Side-chain substitutions in a minibinder against a DUF47 domain-containing protein

The target was a DUF47 domain-containing protein from Selenomonadales.

Target sequence: MTKLLIECTQKIIRVLELLPEISKNQDELLSLTSKVSKLESEGDHIFRSELAYLFAQVKDPIELIKWKDLLEDLEDTLDHCEKMADLLRGVVMKYA

Starting binder sequence: QKISFDIPALKRYARKLSRANNALQTLEETEEDVEEYREVLREERRILDGLEFFFEEELEEEDD

The two are predicted to dock like this:
Amino acid sequence: MTKLLIECTQKIIRVLELLPEISKNQDELLSLTSKVSKLESEGDHIFRSELAYLFAQVKDPIELIKWKDLLEDLEDTLDHCEKMADLLRGVVMKYA
Amino acid sequence: QKISFDIPALKRYARKLSRANNALQTLEETEEDVEEYREVLREERRILDGLEFFFEEELEEEDD
């Protein structure tokens, strides 16, 4: 999940770099925001699989809670990236 | 229709996101404590929340 989040964040950073030239970069801006949405969808599947693995394999309830909370924070951060991508897509559509 | 982005603010947000992302890469490579990992994730969410507010405010000022 961390690698997917890193990639999503890199794409958002690229969107921010291109926004000053919004009408010039419309196609790339839309492509980047779509890729973030796809990465978030992939991350949701991985999150569910990794969570199931934790409950199946981790026996110490204290360790289970620690890793579960981390996975939930990762998913929440990825969801924020998708919400940002949706907002940025709306900005591009309005001004391009 | 013309828009006016606060470009210095956009650059500040991009820099903050880049720093958080670099911290995540470092934490992944060094197997740091879970709580340090979660601190970086909270910071990234905080940055994204600020950026969301920035764009919502800019859109309201430009148009209805």
């Amino acid at each position: 999940m961390t690698k997917l989040l890193i990639e999503c964040t890199q794409k958002i950073i690229r969107v921010l770099e291109l926004l000053p030239e919004i009408s010039k970069n419309q196609d790339e801006l839309l492509s980047l925001t779509s890729k973030v949405s796809k990465l978030e969808s992939e991350g949701d599947h991985i999150f569910r699989s990794e969570l199931a693995y934790l409950f199946a394999q981790v026996k110490d309830p204290i360790e289970l809670i620690k890793w579960k909370d981390l996975l939930e924070d990762l998913e929440d951060t990825l969801d924020h990236c998708e919400k940002m991508a949706d907002l940025l897509r709306g900005v591009v559509m309005k001004y391009a | 229709q013309k828009i006016s982005f606060d470009i210095p603010a956009l650059k500040r947000y991009a820099r903050k996101l880049s720093r958080a992302n670099n911290a995540l890469q470092t934490l992944e490579e060094t197997e740091e404590d879970v709580e340090e990992y979660r601190e970086v994730l909270r910071e990234e969410r905080r940055i994204l929340d600020g950026l969301e507010f920035f764009f919502e405010e800019e859109l309201e000022e430009e148009d209805d």

All structures and binding effects described here were predicted by computation, and none was measured in an experiment.

1. The first trial made the binder substitution p.Glu56Arg in helix 2, where the glutamate only grazed target Leu87. It was predicted to be neutral, so the starting design remained the reference, meaning the best design so far. Arginine made equally little contact, which probably explains why reversing the charge mattered so little.

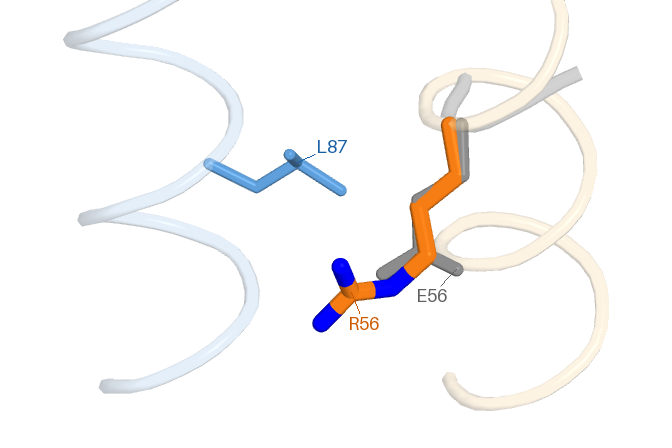
Binder p.Glu56Arg beside target Leu87, with the old side chain in gray, the new one in orange and the target in blue. Dashes in these pictures mark polar contacts in a single prediction; the text goes by what most predictions agree on, which may be fewer bonds.

2. In helix 1, p.Leu17Thr replaced a leucine that rested against target Thr9 and Ile13. The substitution was predicted to weaken binding and was dropped. Threonine kept both partners, but binder Phe5 lost target Val91, binder Ala14 lost target Leu16, and other contacts shifted. A shorter, polar, β-branched residue may have seated the helix less well.

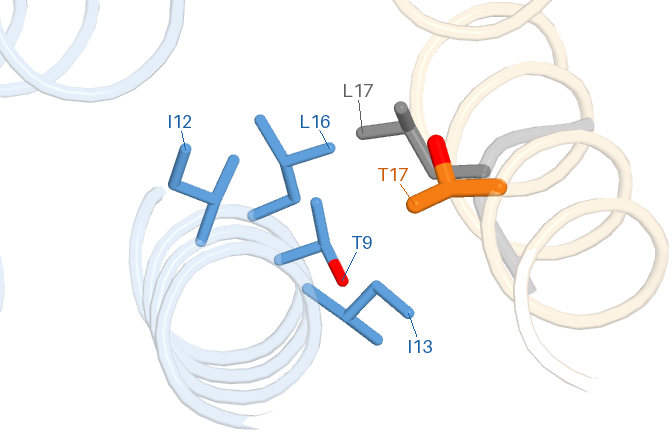
Binder p.Leu17Thr with target Thr9, Ile12, Ile13 and Leu16.

3. Next came p.Asn21Ser, at a helix 1 asparagine that touched target Ile6 and Thr9 and hydrogen-bonded to the Ile6 backbone. The predicted effect was neutral, and the reference stood. Serine stayed against target Thr9 and bonded to target Gln10 instead, so one polar contact apparently made up for another.

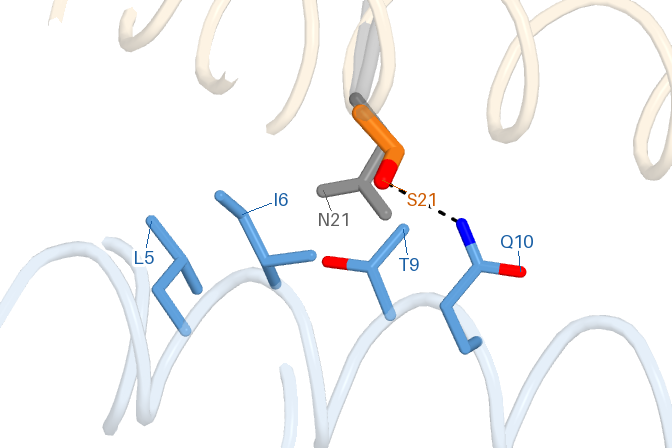
Binder p.Asn21Ser with target Leu5, Ile6, Thr9 and Gln10.

4. Near the end of helix 2, p.Glu62Ala shortened a side chain that lay against target Tyr95. This was predicted to be beneficial, and the variant became the reference. Alanine still met the tyrosine, while binder Leu10 gained target Pro20 and binder Ile3 lost target Ile22. Alanine favors helices and may have offered the ring a contact without the cost of partly burying a charge.

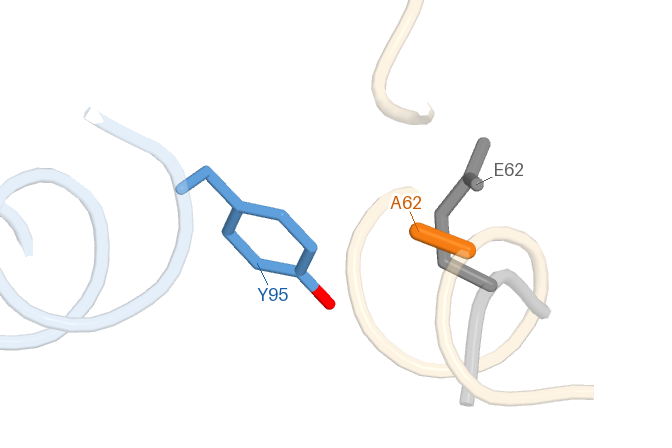
Binder p.Glu62Ala beside target Tyr95.

5. The substitution p.Ile3Phe fell in the binder's N-terminal loop, where isoleucine contacted target Tyr95. Binding was predicted to weaken, so isoleucine stayed. Phenylalanine reached target Val91 as well as Tyr95, but binder Phe5, Leu10 and Leu24 lost target Leu19, Pro20 and Ile6, respectively. Making room for the ring seemingly disturbed packing elsewhere.

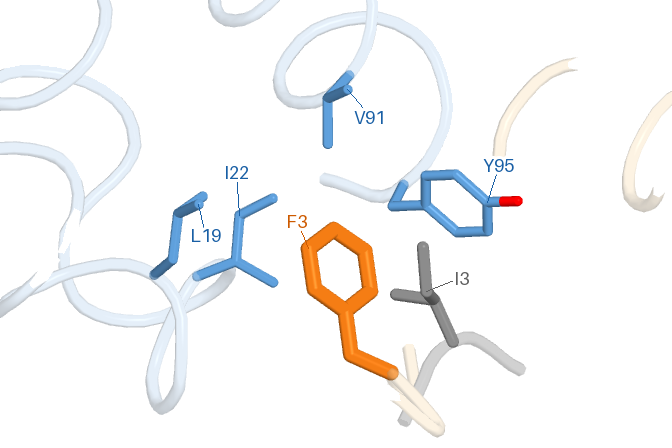
Binder p.Ile3Phe with target Leu19, Ile22, Val91 and Tyr95.

6. With p.Phe55Ile, helix 2 gave up a ring that touched target Leu16, Leu19, Met84, Leu87 and Leu88. The substitution was predicted to strengthen binding and joined Ala62 in the reference. Isoleucine contacted only target Leu87 and Leu88, while binder Leu10 picked up target Leu19 and binder Glu44 stopped packing against target Thr9. The smaller side chain may have let both helices settle better on this hydrophobic patch, though the contacts alone did not explain the gain.

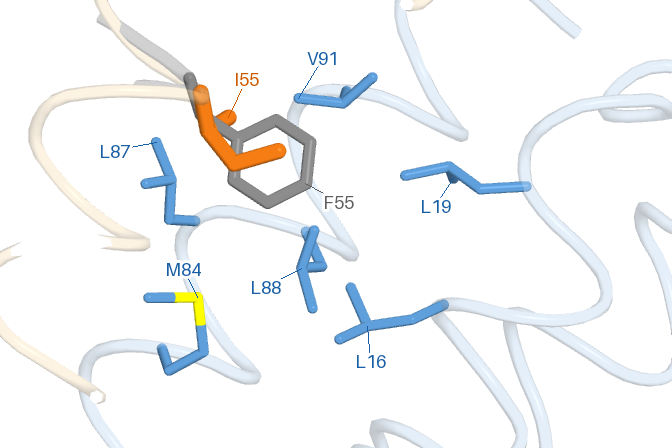
Binder p.Phe55Ile among target Leu16, Leu19, Met84, Leu87, Leu88 and Val91.

7. In p.Gln25Glu, a charge was added to a helix 1 residue that by now only brushed target Ile6. The prediction was neutral, and glutamine was retained. Glutamate lay more fully against Ile6, but an acidic side chain presumably had little to offer a hydrocarbon partner.

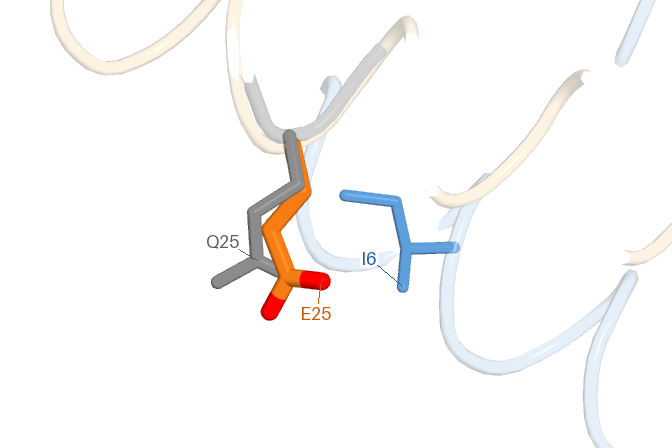
Binder p.Gln25Glu beside target Ile6.

8. The helix 1 alanine replaced in p.Ala14Ile sat against target Leu16. Enlarging it was predicted to be neutral, leaving the reference unchanged. Isoleucine also reached target Glu17, binder Leu10 switched from target Leu19 to Leu16, and binder Glu28 met target Lys3. The extra bulk appeared to redistribute packing without improving it.

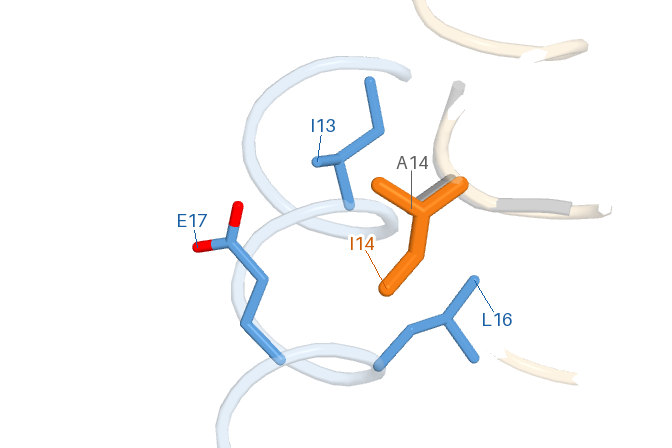
Binder p.Ala14Ile with target Ile13, Leu16 and Glu17.

9. In helix 2, p.Asp49Asn removed the charge from a residue hydrogen-bonded to target His80. It was predicted to be neutral and was not carried forward. Asparagine preserved the bond, suggesting that this contact did not depend on a negative charge.

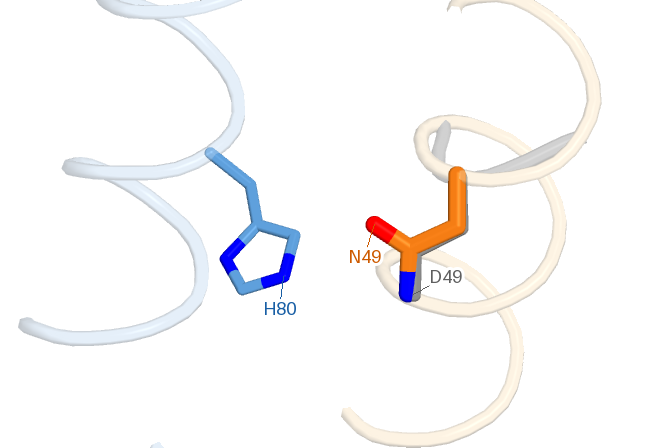
Binder p.Asp49Asn beside target His80.

10. The substitution p.Pro8Ala changed a helix 1 proline that had no consistent contact with the target. Predicted binding was essentially unchanged, and so was the reference. Alanine found no lasting partner either, and both residues generally suit the beginning of a helix.

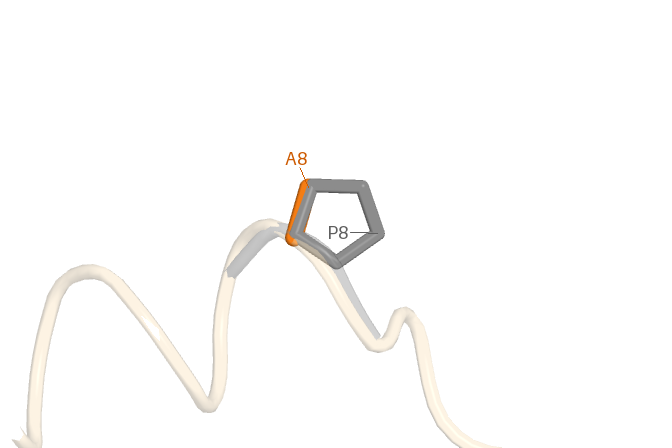
Binder p.Pro8Ala, with no target residue near enough to be drawn.

11. Also in helix 1, p.Leu10Trp replaced a leucine nestled against target Leu19 and Pro20. This was predicted to be strongly deleterious and was discarded. Tryptophan contacted target Leu16, Leu19 and Leu88 but left Pro20, and binder Ile55 gained target Met84. Meanwhile, target Tyr95 lost its packing with binder Gln1 and its hydrogen bond with binder Asp63. The large indole may have wedged into the hydrophobic patch and displaced both ends of the binder.

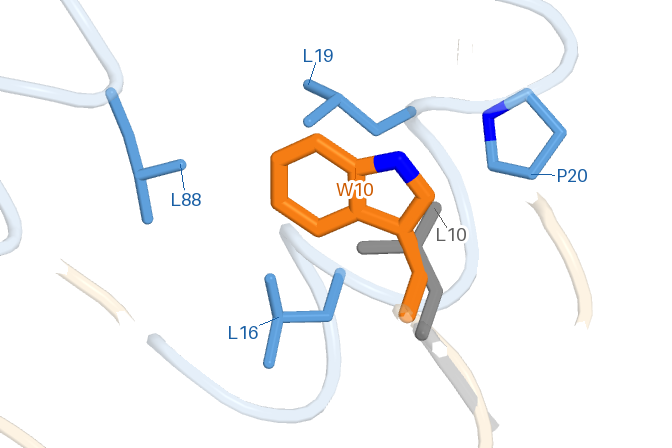
Binder p.Leu10Trp with target Leu16, Leu19, Pro20 and Leu88.

12. With p.Glu52Gln, an amide replaced a helix 2 acid that leaned on target Leu87. The effect was predicted to be neutral, and the reference kept glutamate. Glutamine made the same contact, probably through the methylene groups common to both side chains.

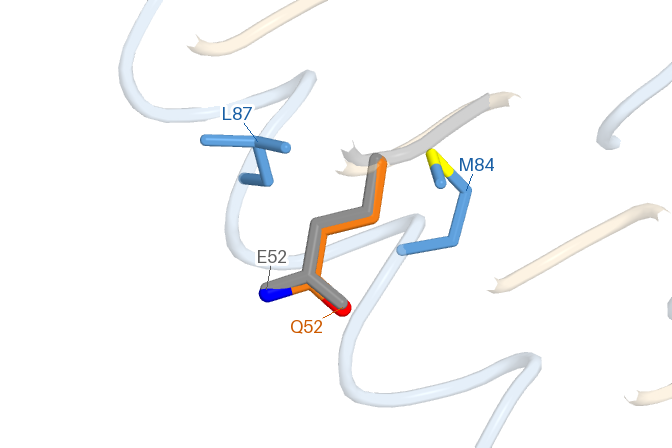
Binder p.Glu52Gln with target Met84 and Leu87.

13. The helix 2 tyrosine changed in p.Tyr37Trp hydrogen-bonded to target Thr2 and packed against target Thr2, Leu70 and Leu74. A neutral prediction left tyrosine in place. Tryptophan lost the hydrogen bond and the Leu74 contact, while binder Glu28 and Glu44 gained packing with target Lys3 and Thr9, respectively. These gains and losses may have roughly cancelled.

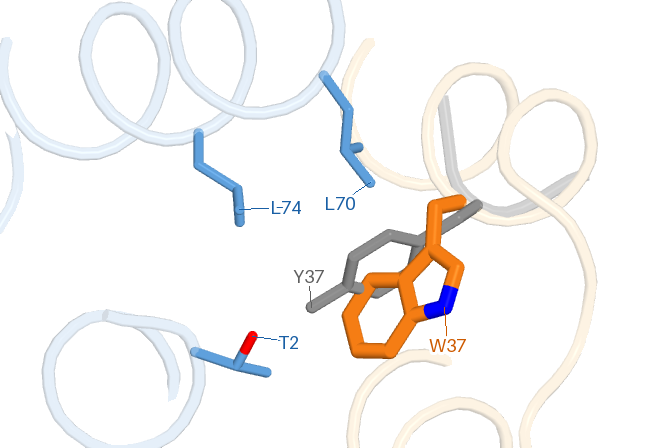
Binder p.Tyr37Trp with target Thr2, Leu70 and Leu74.

14. This trial repeated p.Asn21Ser on the reference carrying Ala62 and Ile55, where asparagine still touched target Ile6 and Thr9 and bonded to the Ile6 backbone. Again it was predicted to be neutral and was not kept. Serine contacted target Thr9 and bonded to target Gln10 as before, supporting the idea that the backbone bond was replaceable.

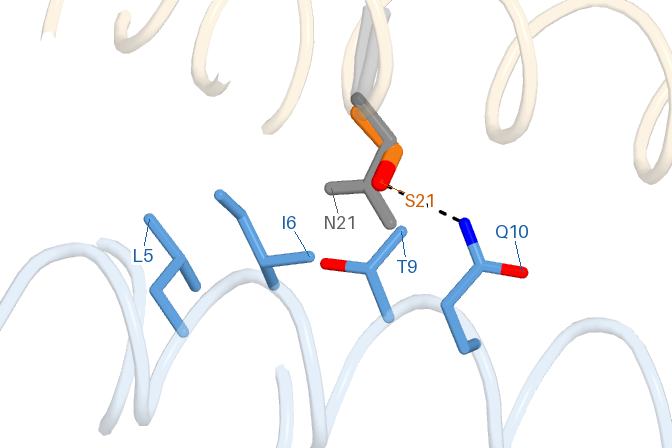
Binder p.Asn21Ser among target Leu5, Ile6, Thr9 and Gln10.

15. In p.Leu17Met, a longer, unbranched side chain replaced the helix 1 leucine lying on target Thr9 and Ile13. It was predicted to be deleterious, so leucine remained. Methionine added target Ile12, but binder Asn21 lost its packing, and its hydrogen bond moved from the target's Ile6 backbone to Thr9. Threonine at binder position 17 had produced the same bond switch. Since serine at binder position 21 did without the backbone bond, the switch more likely signalled a poorly seated helix than caused the setback.

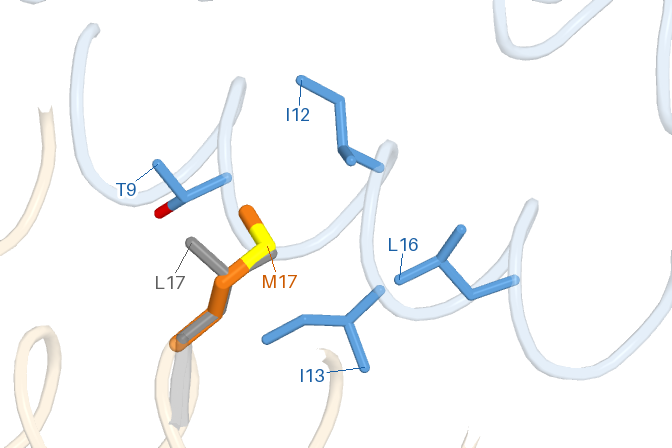
Binder p.Leu17Met with target Thr9, Ile12, Ile13 and Leu16.

16. At the binder's N-terminus, p.Gln1Trp replaced a glutamine that rested on target Tyr95. The substitution was predicted to weaken binding greatly and was rejected. Tryptophan hardly reached the tyrosine, perhaps because the indole could not fit where glutamine had. That local loss did not fully explain so large an effect.

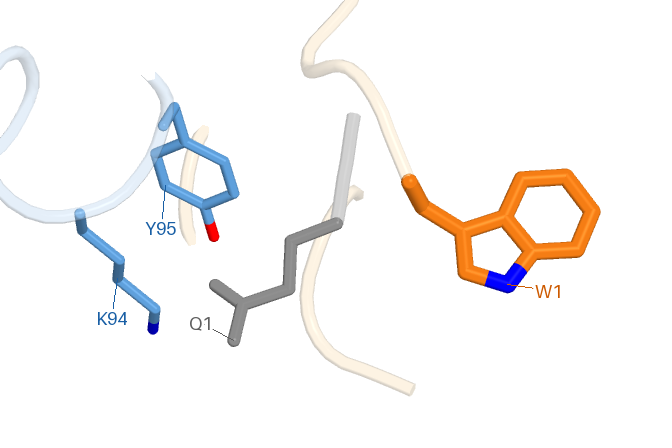
Binder p.Gln1Trp with target Lys94 and Tyr95.

17. In the same loop, p.Lys2Ser shortened a lysine that only skimmed target Tyr95. This was predicted to be neutral, and the reference held. Serine's contact was just as marginal, so neither length nor charge seemed important there.

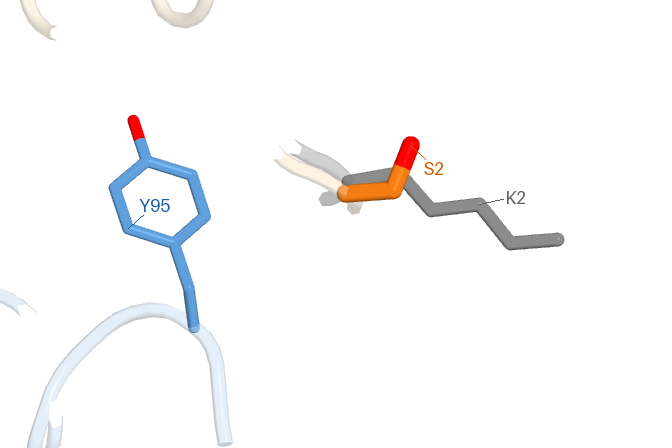
Binder p.Lys2Ser beside target Tyr95.

The best design overall carried p.Phe55Ile + p.Glu62Ala. It was predicted to bind far better than the starting design, and its interface was modelled with confidence.

Final binder sequence: QKISFDIPALKRYARKLSRANNALQTLEETEEDVEEYREVLREERRILDGLEFFIEEELEEADD

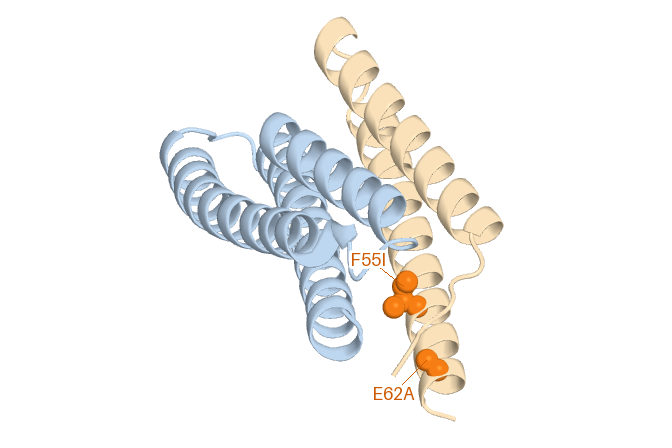
The whole final complex, with the target in pale blue, the binder in pale orange and the substituted binder side chains Ile55 and Ala62 as orange spheres.

Taken together, the predictions favored medium-sized aliphatic side chains along the target's hydrophobic surface: binder Leu10 on target Leu19 and Pro20, binder Leu17 on target Thr9 and Ile13, and binder Ile55 on target Leu87 and Leu88. Beside target Tyr95, they favored a small, uncharged alanine at binder position 62, with binder Gln1, Ile3, Leu59 and Asp63 also meeting that tyrosine.

In the modelled interface, binder Arg38 and Arg45 formed salt bridges with the target's acidic patch of Asp69, Asp73 and Asp76, binder Glu44 hydrogen-bonded to target Thr9, and binder Leu24, Val34, Leu41, Leu48 and Leu51 supplied nonpolar packing. None of these was varied, so their importance was inferred from contacts alone. Binder positions 2, 8, 14, 21, 25, 37, 49, 52 and 56 tolerated the alternatives tried, which kept a hydrogen-bonding group at 21 and 49 and an aromatic ring at 37.

The predictions argued against tryptophan at binder positions 1 and 10 above all, and also against phenylalanine at 3 and 55 and threonine or methionine at 17. Reaching more target residues was no guarantee of better predicted binding, and how well a side chain fitted with its neighbors appeared to matter more.